Scientist: What is the starting design, and how does it sit? The target is a HigA family addiction module antidote protein from Pseudidiomarina, possibly one domain of it, and the binder is a nanobody, numbered sequentially along its chain.

Target: MTKQFKPTIKRRIRHPGEIFKQQFIVRYNLKIQDAANKLHINRVQLSRFLNGHDAVTVTLARKLEVATNVSAEYWLNRQARFNLHEAQRQQHEVQAESLFG

Starting nanobody: EVQLVESGGGLVEAGGSLRLSCVASGLTSSIGAMAWFRQVPGQEREFVSHIILRAGWTYYADSVKGRFTISRDNAKNAMYLQMNELKPDDTAVYYCAAQRVGAGGLLIPSGYAFWGQGTQVTVSS

The two are predicted to dock like this:
Amino acid sequence: MTKQFKPTIKRRIRHPGEIFKQQFIVRYNLKIQDAANKLHINRVQLSRFLNGHDAVTVTLARKLEVATNVSAEYWLNRQARFNLHEAQRQQHEVQAESLFG
Amino acid sequence: EVQLVESGGGLVEAGGSLRLSCVASGLTSSIGAMAWFRQVPGQEREFVSHIILRAGWTYYADSVKGRFTISRDNAKNAMYLQMNELKPDDTAVYYCAAQRVGAGGLLIPSGYAFWGQGTQVTVSS
């Protein structure tokens, strides 16, 4: 059952990888390998994250907090918002029924 | 609680150098980043430089890049700002600021919970 009224998407919701790329990699002029070294992840993992191919895990969020001083909760919340926004863009319907009839 | 005390300000001729110090005390393990801001009377505080304590990443406002260097001495809980090639436009009160672990907002005063009293830097022409 679909909602009678769907939220209007007014602005683009960025993947947390794009936020990290813009606010840290680009702003600080960091080399990808140097950032990967600081995060203790390999370059391939970082590249996939920057391009929006991999979701933020709890482990990655904690590493991002150490490197950026932006909380792990922020990174995880941005991922959740991105995921919900993408589901709305793709018009994925969910099947569920009210617990109350 | 965290306390910050700046020192090292003063009067210097244009082209000269000064080194500012900021000593942190109290619950210093709660600090994730430290920064320098400056303020001319009647204007808002302007970002100068920051250092992210765990990662060691530093950043500078364009107006000071290449002339100022931020550094830290973990053993002394101290942060420094080496200011070279000083210009009259650098005249301001300089503030040390500290950001809680996880707070974010590295370039804006509202991201910083703890502030020193300020130290005056005056650059004469």

Colleague: Every structure and outcome here is computed, with no experiment behind it. The binder's CDR2 lies against the target's helices: H50 hydrogen-bonds to target Y28, I52 rests on A67 and T68, R54 forms a salt bridge with E65, W57 nestles among F24, L30, K38 and A67, and Y59 covers R27 and Y28. In CDR3, Q99, R100, G102, A103 and G104 all hydrogen-bond to the target's loop residue N69, mostly through their backbones.

Scientist: What does the swap Q99H in the binder's CDR3 do?

Colleague: It is predicted to diminish binding sharply. Glutamine hydrogen-bonds to target N69, whereas with histidine the nanobody finds no reliable placement. A stiff ring may be unable to reproduce the reach and angle of the flexible amide.

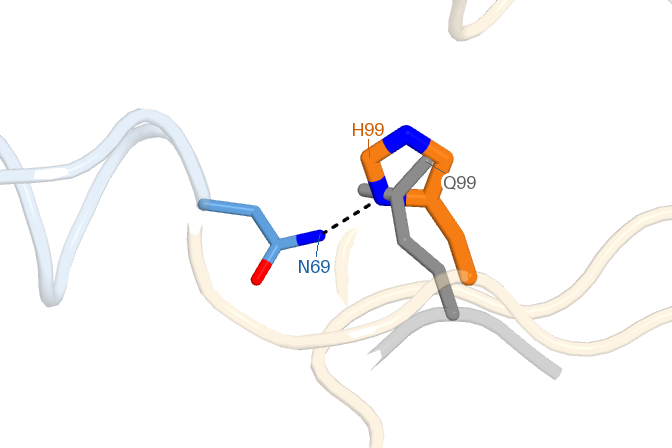
Q99H beside target N69, with the old side chain in gray, the new one in orange and target residues in blue. Each close-up shows one of several predicted models, with close polar atoms joined by dashes; only those that persist from model to model count as bonds in the text.

Scientist: And G32K, in CDR1?

Colleague: That design ranks far lower. Glycine only grazes target N69, yet lysine leaves the binding arrangement uncertain. There may be no room for a long side chain so near that loop.

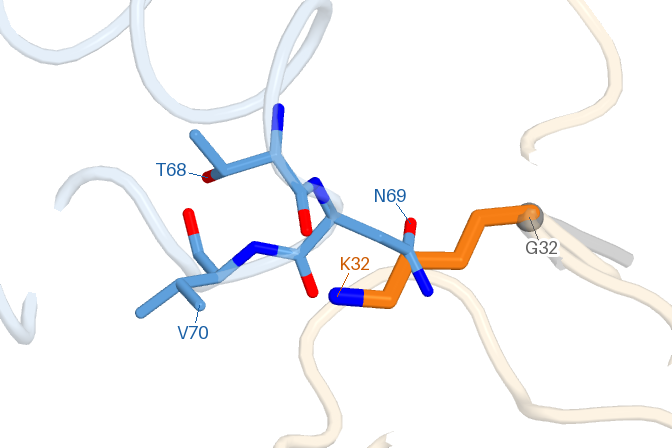
G32K laid onto the earlier design's pose, near target T68, N69 and V70.

Scientist: How about W57Y in CDR2?

Colleague: Predicted affinity falls. Tryptophan spans target F24, L30, K38 and A67, while tyrosine keeps only K38 and A67. The single ring seems too small to reach the hydrophobic F24 and L30.

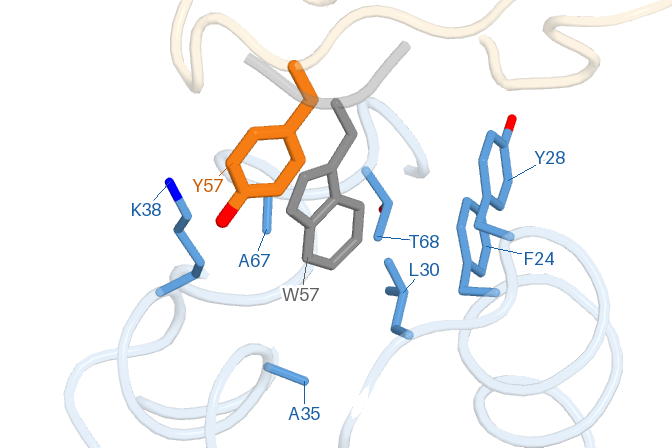
W57Y among target F24, Y28, L30, A35, K38, A67 and T68.

Scientist: What about its neighbor, with T58A?

Colleague: It ranks about the same. Threonine just brushes target Y28 and alanine makes no lasting contact, so there is apparently little to lose. The starting sequence remains the working design.

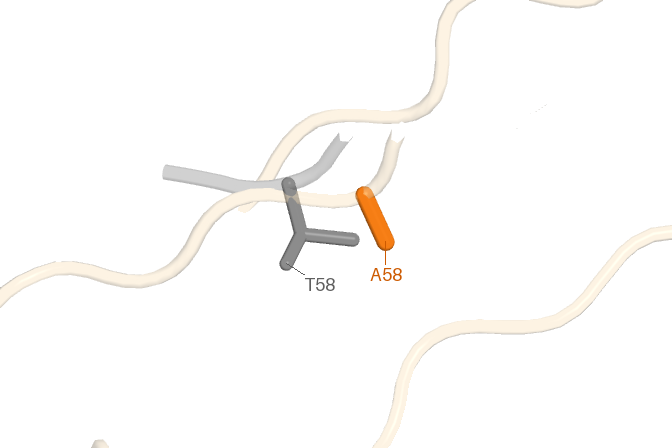
T58A, with no target residue close enough to be drawn.

Scientist: What happens with G102K in CDR3?

Colleague: The design is predicted to bind more weakly. Glycine's backbone hydrogen-bonds to target N69 and S71. Lysine keeps the N69 bond and lies against E65 and S71, but loses the backbone pairing with S71. Elsewhere, binder I52 trades A67 for Y28, L106 reaches F24, and R54 loses its salt bridge. The side chain may be shifting a closely fitted loop.

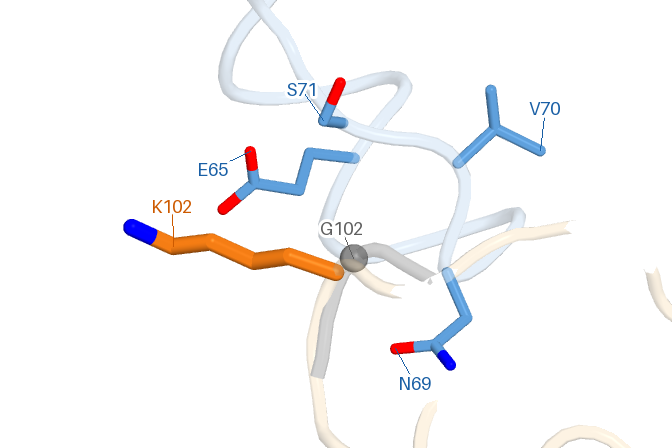
G102K beside target E65, N69, V70 and S71.

Scientist: And A55L in CDR2?

Colleague: It is computed to be unfavorable. Alanine touches target A67 and bonds to K38 through its backbone. Leucine keeps both and adds V66, while the neighboring R54 loses its salt bridge to E65. The extra bulk may crowd this turn of the loop.

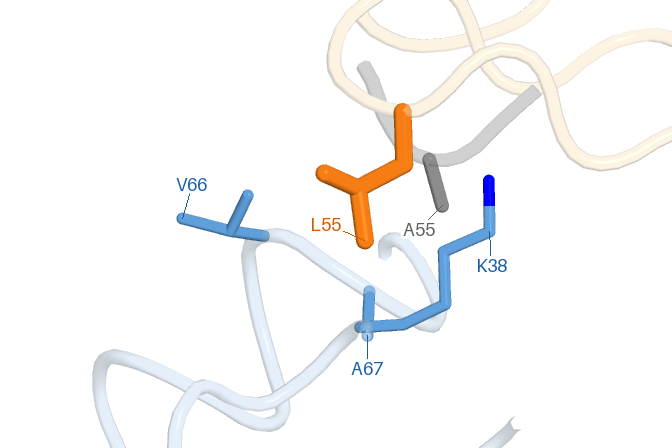
A55L beside target K38, V66 and A67.

Scientist: What does L107T do, further along CDR3?

Colleague: Predicted affinity is essentially unchanged. Leucine leans on target R27, and the shorter threonine has no consistent partner. The R54 salt bridge disappears too, which suggests that neither contact contributes much. The swap is not kept.

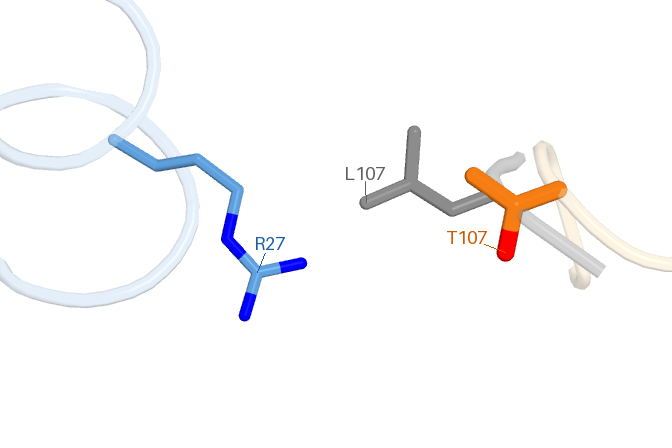
L107T near target R27.

Scientist: How does H50K in CDR2 fare?

Colleague: It ranks lower. Histidine both lies against target Y28 and hydrogen-bonds to it, whereas lysine merely skims Y28 and T68. Binder I52 picks up N69, and L107 leaves R27. A flexible, charged chain is probably a poor substitute for a ring that offers a flat surface and a polar partner together.

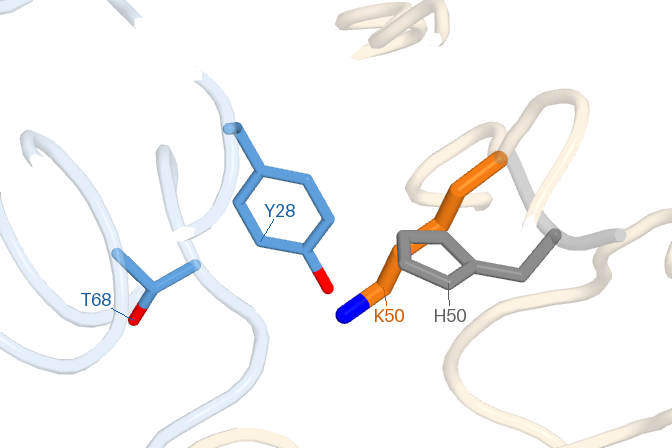
H50K beside target Y28 and T68.

Scientist: And A103Q in CDR3?

Colleague: It is computed to be about neutral. Both residues pair with target N69 backbone to backbone, which plausibly explains why the side chain matters little. Binder I52 loses its contact with A67 at no evident cost. The working design keeps alanine.

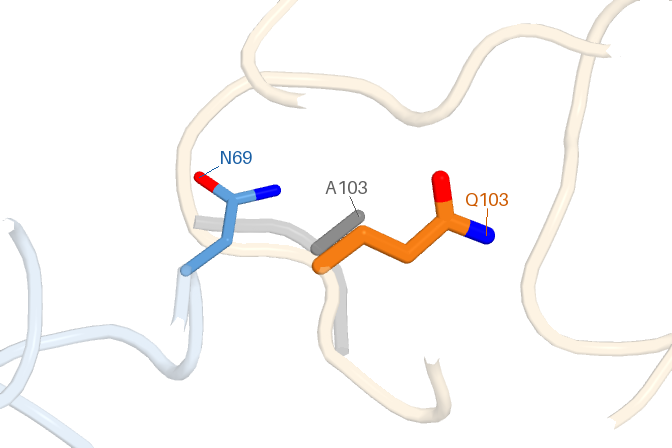
A103Q beside target N69.

Scientist: What about G102S?

Colleague: It is predicted to diminish binding. Serine retains backbone bonds to target N69 and S71, but binder G104 loses its own to N69. New contacts appear, from binder V101 to E65 and S71 and from A103 to Y74. Even a small side chain seems to rearrange the loop, and the added contacts do not compensate.

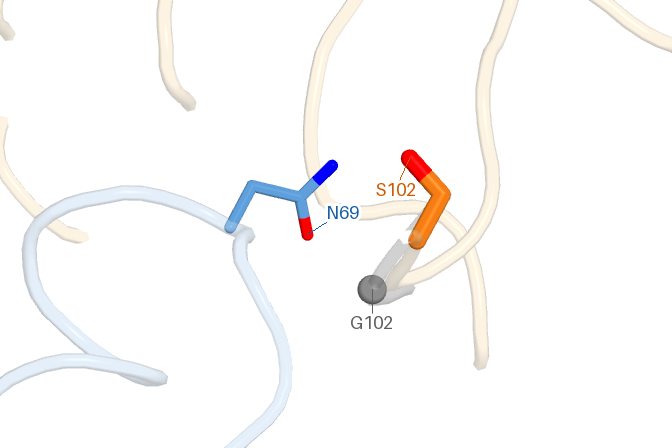
G102S near target N69, with the old binder laid onto the new pose.

Scientist: What comes of L107F?

Colleague: Predicted affinity rises, and this becomes the working design. Leucine reaches only target R27, while phenylalanine covers R27 and Y28. A flat aromatic ring suits both arginine and tyrosine, which may account for the gain. Binder I52 also moves from A67 to Y28, L106 meets F24, and the R54 salt bridge goes. Those same shifts accompany G102K, so they are unlikely to explain the result alone.

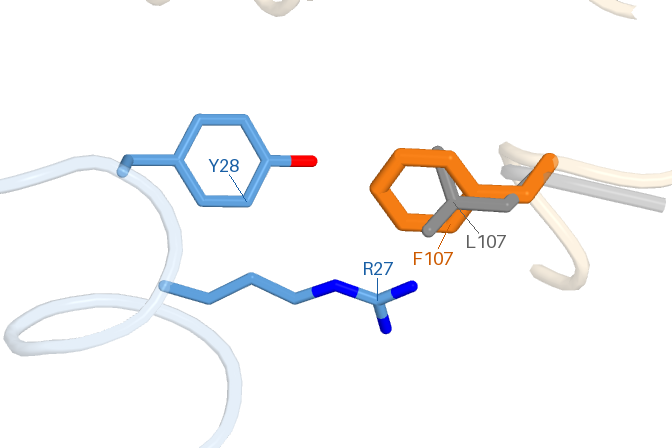
L107F beside target R27 and Y28.

Scientist: With that in place, what does G32A do?

Colleague: The design is predicted to bind far more weakly. Glycine's faint contact with target N69 gives way to a complex with no dependable arrangement. Since one methyl group is enough, either space is very tight or CDR1 needs a backbone shape that only glycine adopts easily.

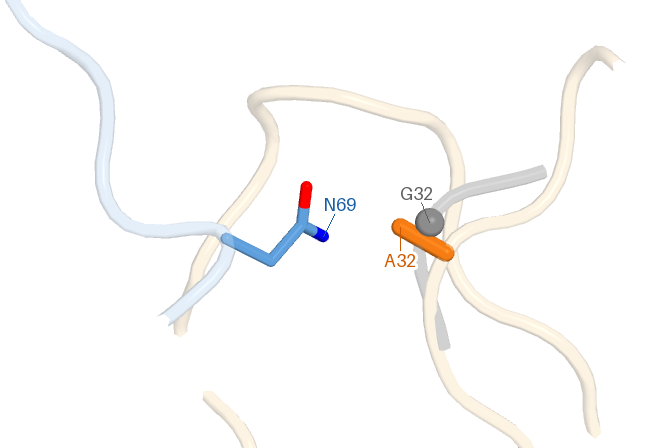
G32A near target N69.

Scientist: And V101A in CDR3?

Colleague: It ranks higher, so the working design now carries L107F+V101A. Valine lightly touches target E65 and N69, and alanine only N69. The contacts do not explain the gain, though removing a branched side chain might let the loop settle more easily.

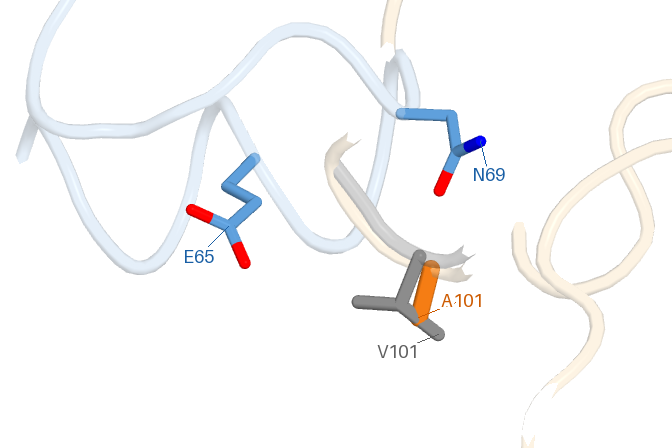
V101A near target E65 and N69.

Scientist: How about F107K?

Colleague: That swap is computed to be unfavorable. In the working design phenylalanine rests on target R27, and lysine puts a positive charge beside that positive arginine. Repulsion, together with loss of the ring, is the likely cause.

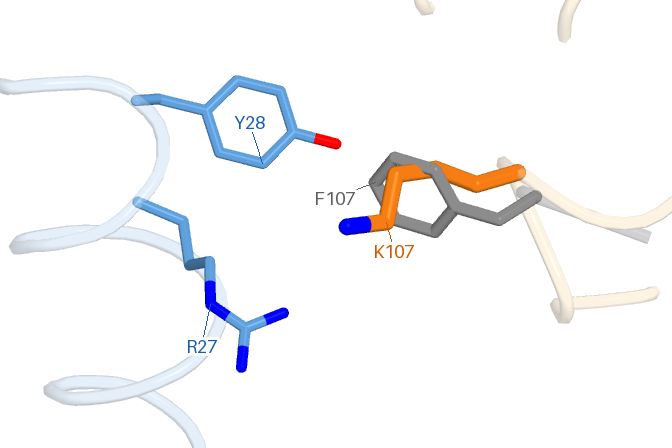
F107K beside target R27 and Y28.

Scientist: What does A55S do?

Colleague: It is predicted to boost binding, and it joins the working design. Serine keeps alanine's backbone bond to target K38 and its contact with A67. It also fits against K38 and adds a hydrogen bond to the backbone of A67, while binder F107 regains a contact with Y28 that had lapsed. The hydroxyl appears to find a polar partner without adding much bulk.

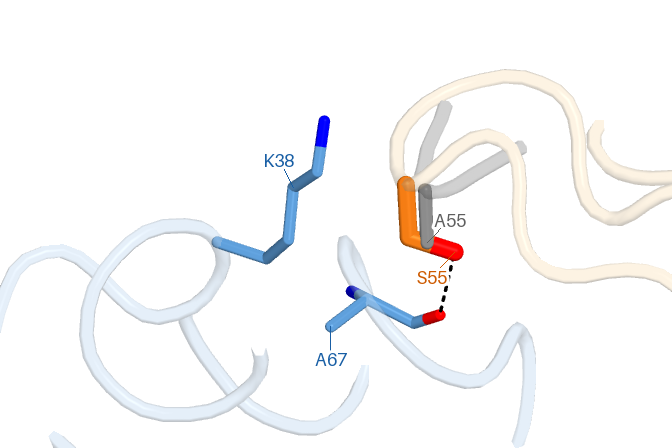
A55S beside target K38 and A67.

Scientist: And F107L, restoring the original residue?

Colleague: Predicted affinity falls. Leucine still meets target R27 but gives up Y28. This supports the idea that the aromatic ring is useful in its own right, even with the other swaps present.

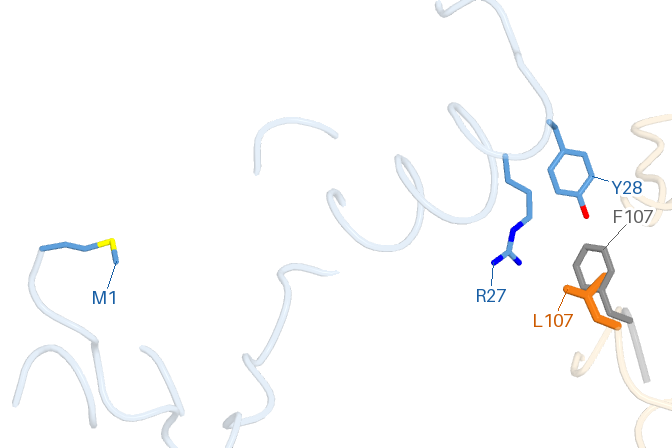
F107L with target M1, R27 and Y28.

Scientist: What happens with S55L?

Colleague: The design ranks far lower. Leucine keeps the backbone bond to target K38 and touches K38, V66 and A67, but it cannot make serine's hydrogen bond to A67. Leucine also fares worse than alanine here, so the drop probably reflects both the lost bond and too much bulk.

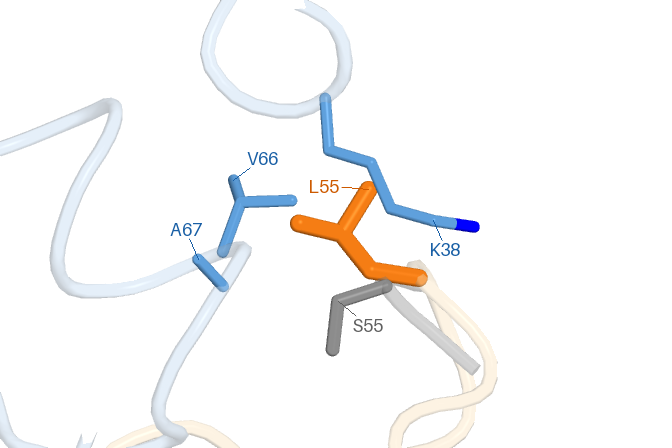
S55L beside target K38, V66 and A67.

Scientist: How does G32P fare?

Colleague: Predicted affinity falls steeply. Glycine sits at the edge of target N69, and with proline the nanobody has no trustworthy docking position. Proline takes up space and restricts the backbone. With lysine and alanine behaving alike, the position appears to need glycine itself, though the contacts cannot tell us whether room or flexibility is the reason.

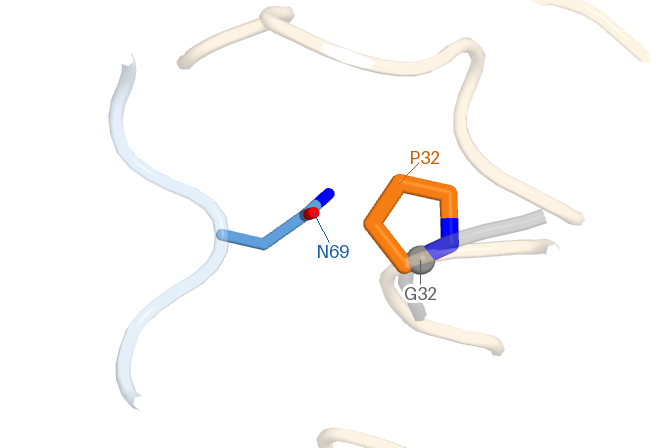
G32P laid onto the earlier design's pose, near target N69.

Scientist: And G102H?

Colleague: It is predicted to bind more weakly. Like lysine, histidine lies against target E65 and S71 and keeps the backbone bond to N69, but loses the pairing with S71. Serine keeps that pairing and still ranks lower, so the shared problem is more likely that a side chain here disturbs the loop's fit.

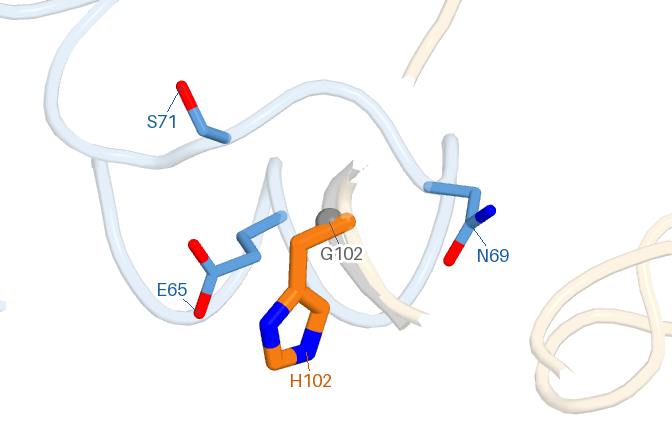
G102H beside target E65, N69 and S71.

Scientist: Which design comes out best overall?

Colleague: The one carrying A55S+V101A+L107F, which ranks far higher than the start and has a confidently predicted interface. In it, binder W57 touches target F20, F24, Y28, L30, A35, K38 and A67 and hydrogen-bonds to D34, and L106 lies against F24. The R54 salt bridge and A103's bond to N69 are absent.

Final nanobody: EVQLVESGGGLVEAGGSLRLSCVASGLTSSIGAMAWFRQVPGQEREFVSHIILRSGWTYYADSVKGRFTISRDNAKNAMYLQMNELKPDDTAVYYCAAQRAGAGGLFIPSGYAFWGQGTQVTVSS

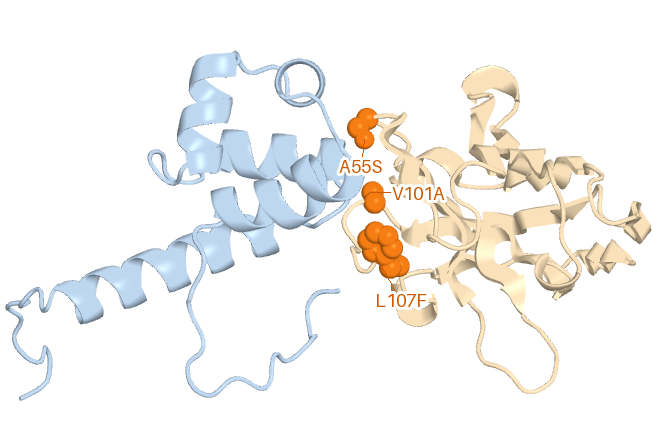
The whole final complex, with the target in pale blue, the binder in pale orange and the side chains that differ from the start as orange spheres.

Scientist: So what does this target want from a binder?

Colleague: The predictions favor rings against its helices: tryptophan at binder position 57 for the hydrophobic patch around target F24 and L30, histidine at 50 to bond with Y28, and phenylalanine at 107 over R27 and Y28. Binder Y59 covers that pair too, though it is never varied. At 55 they favor serine, small and able to bond to the backbone of target A67.

Around target N69, they favor a closely fitted CDR3 backbone, with glutamine at 99, alanine at 101 and glycine at 102, plus glycine at 32 in CDR1. Positions 58 and 103 tolerate the swaps tried, and the salt bridge to E65 looks dispensable. They disfavor side chains at 32 or 102, histidine at 99, a smaller ring at 57, leucine's bulk at 55, lysine at 50, and a positive charge at 107 beside target R27.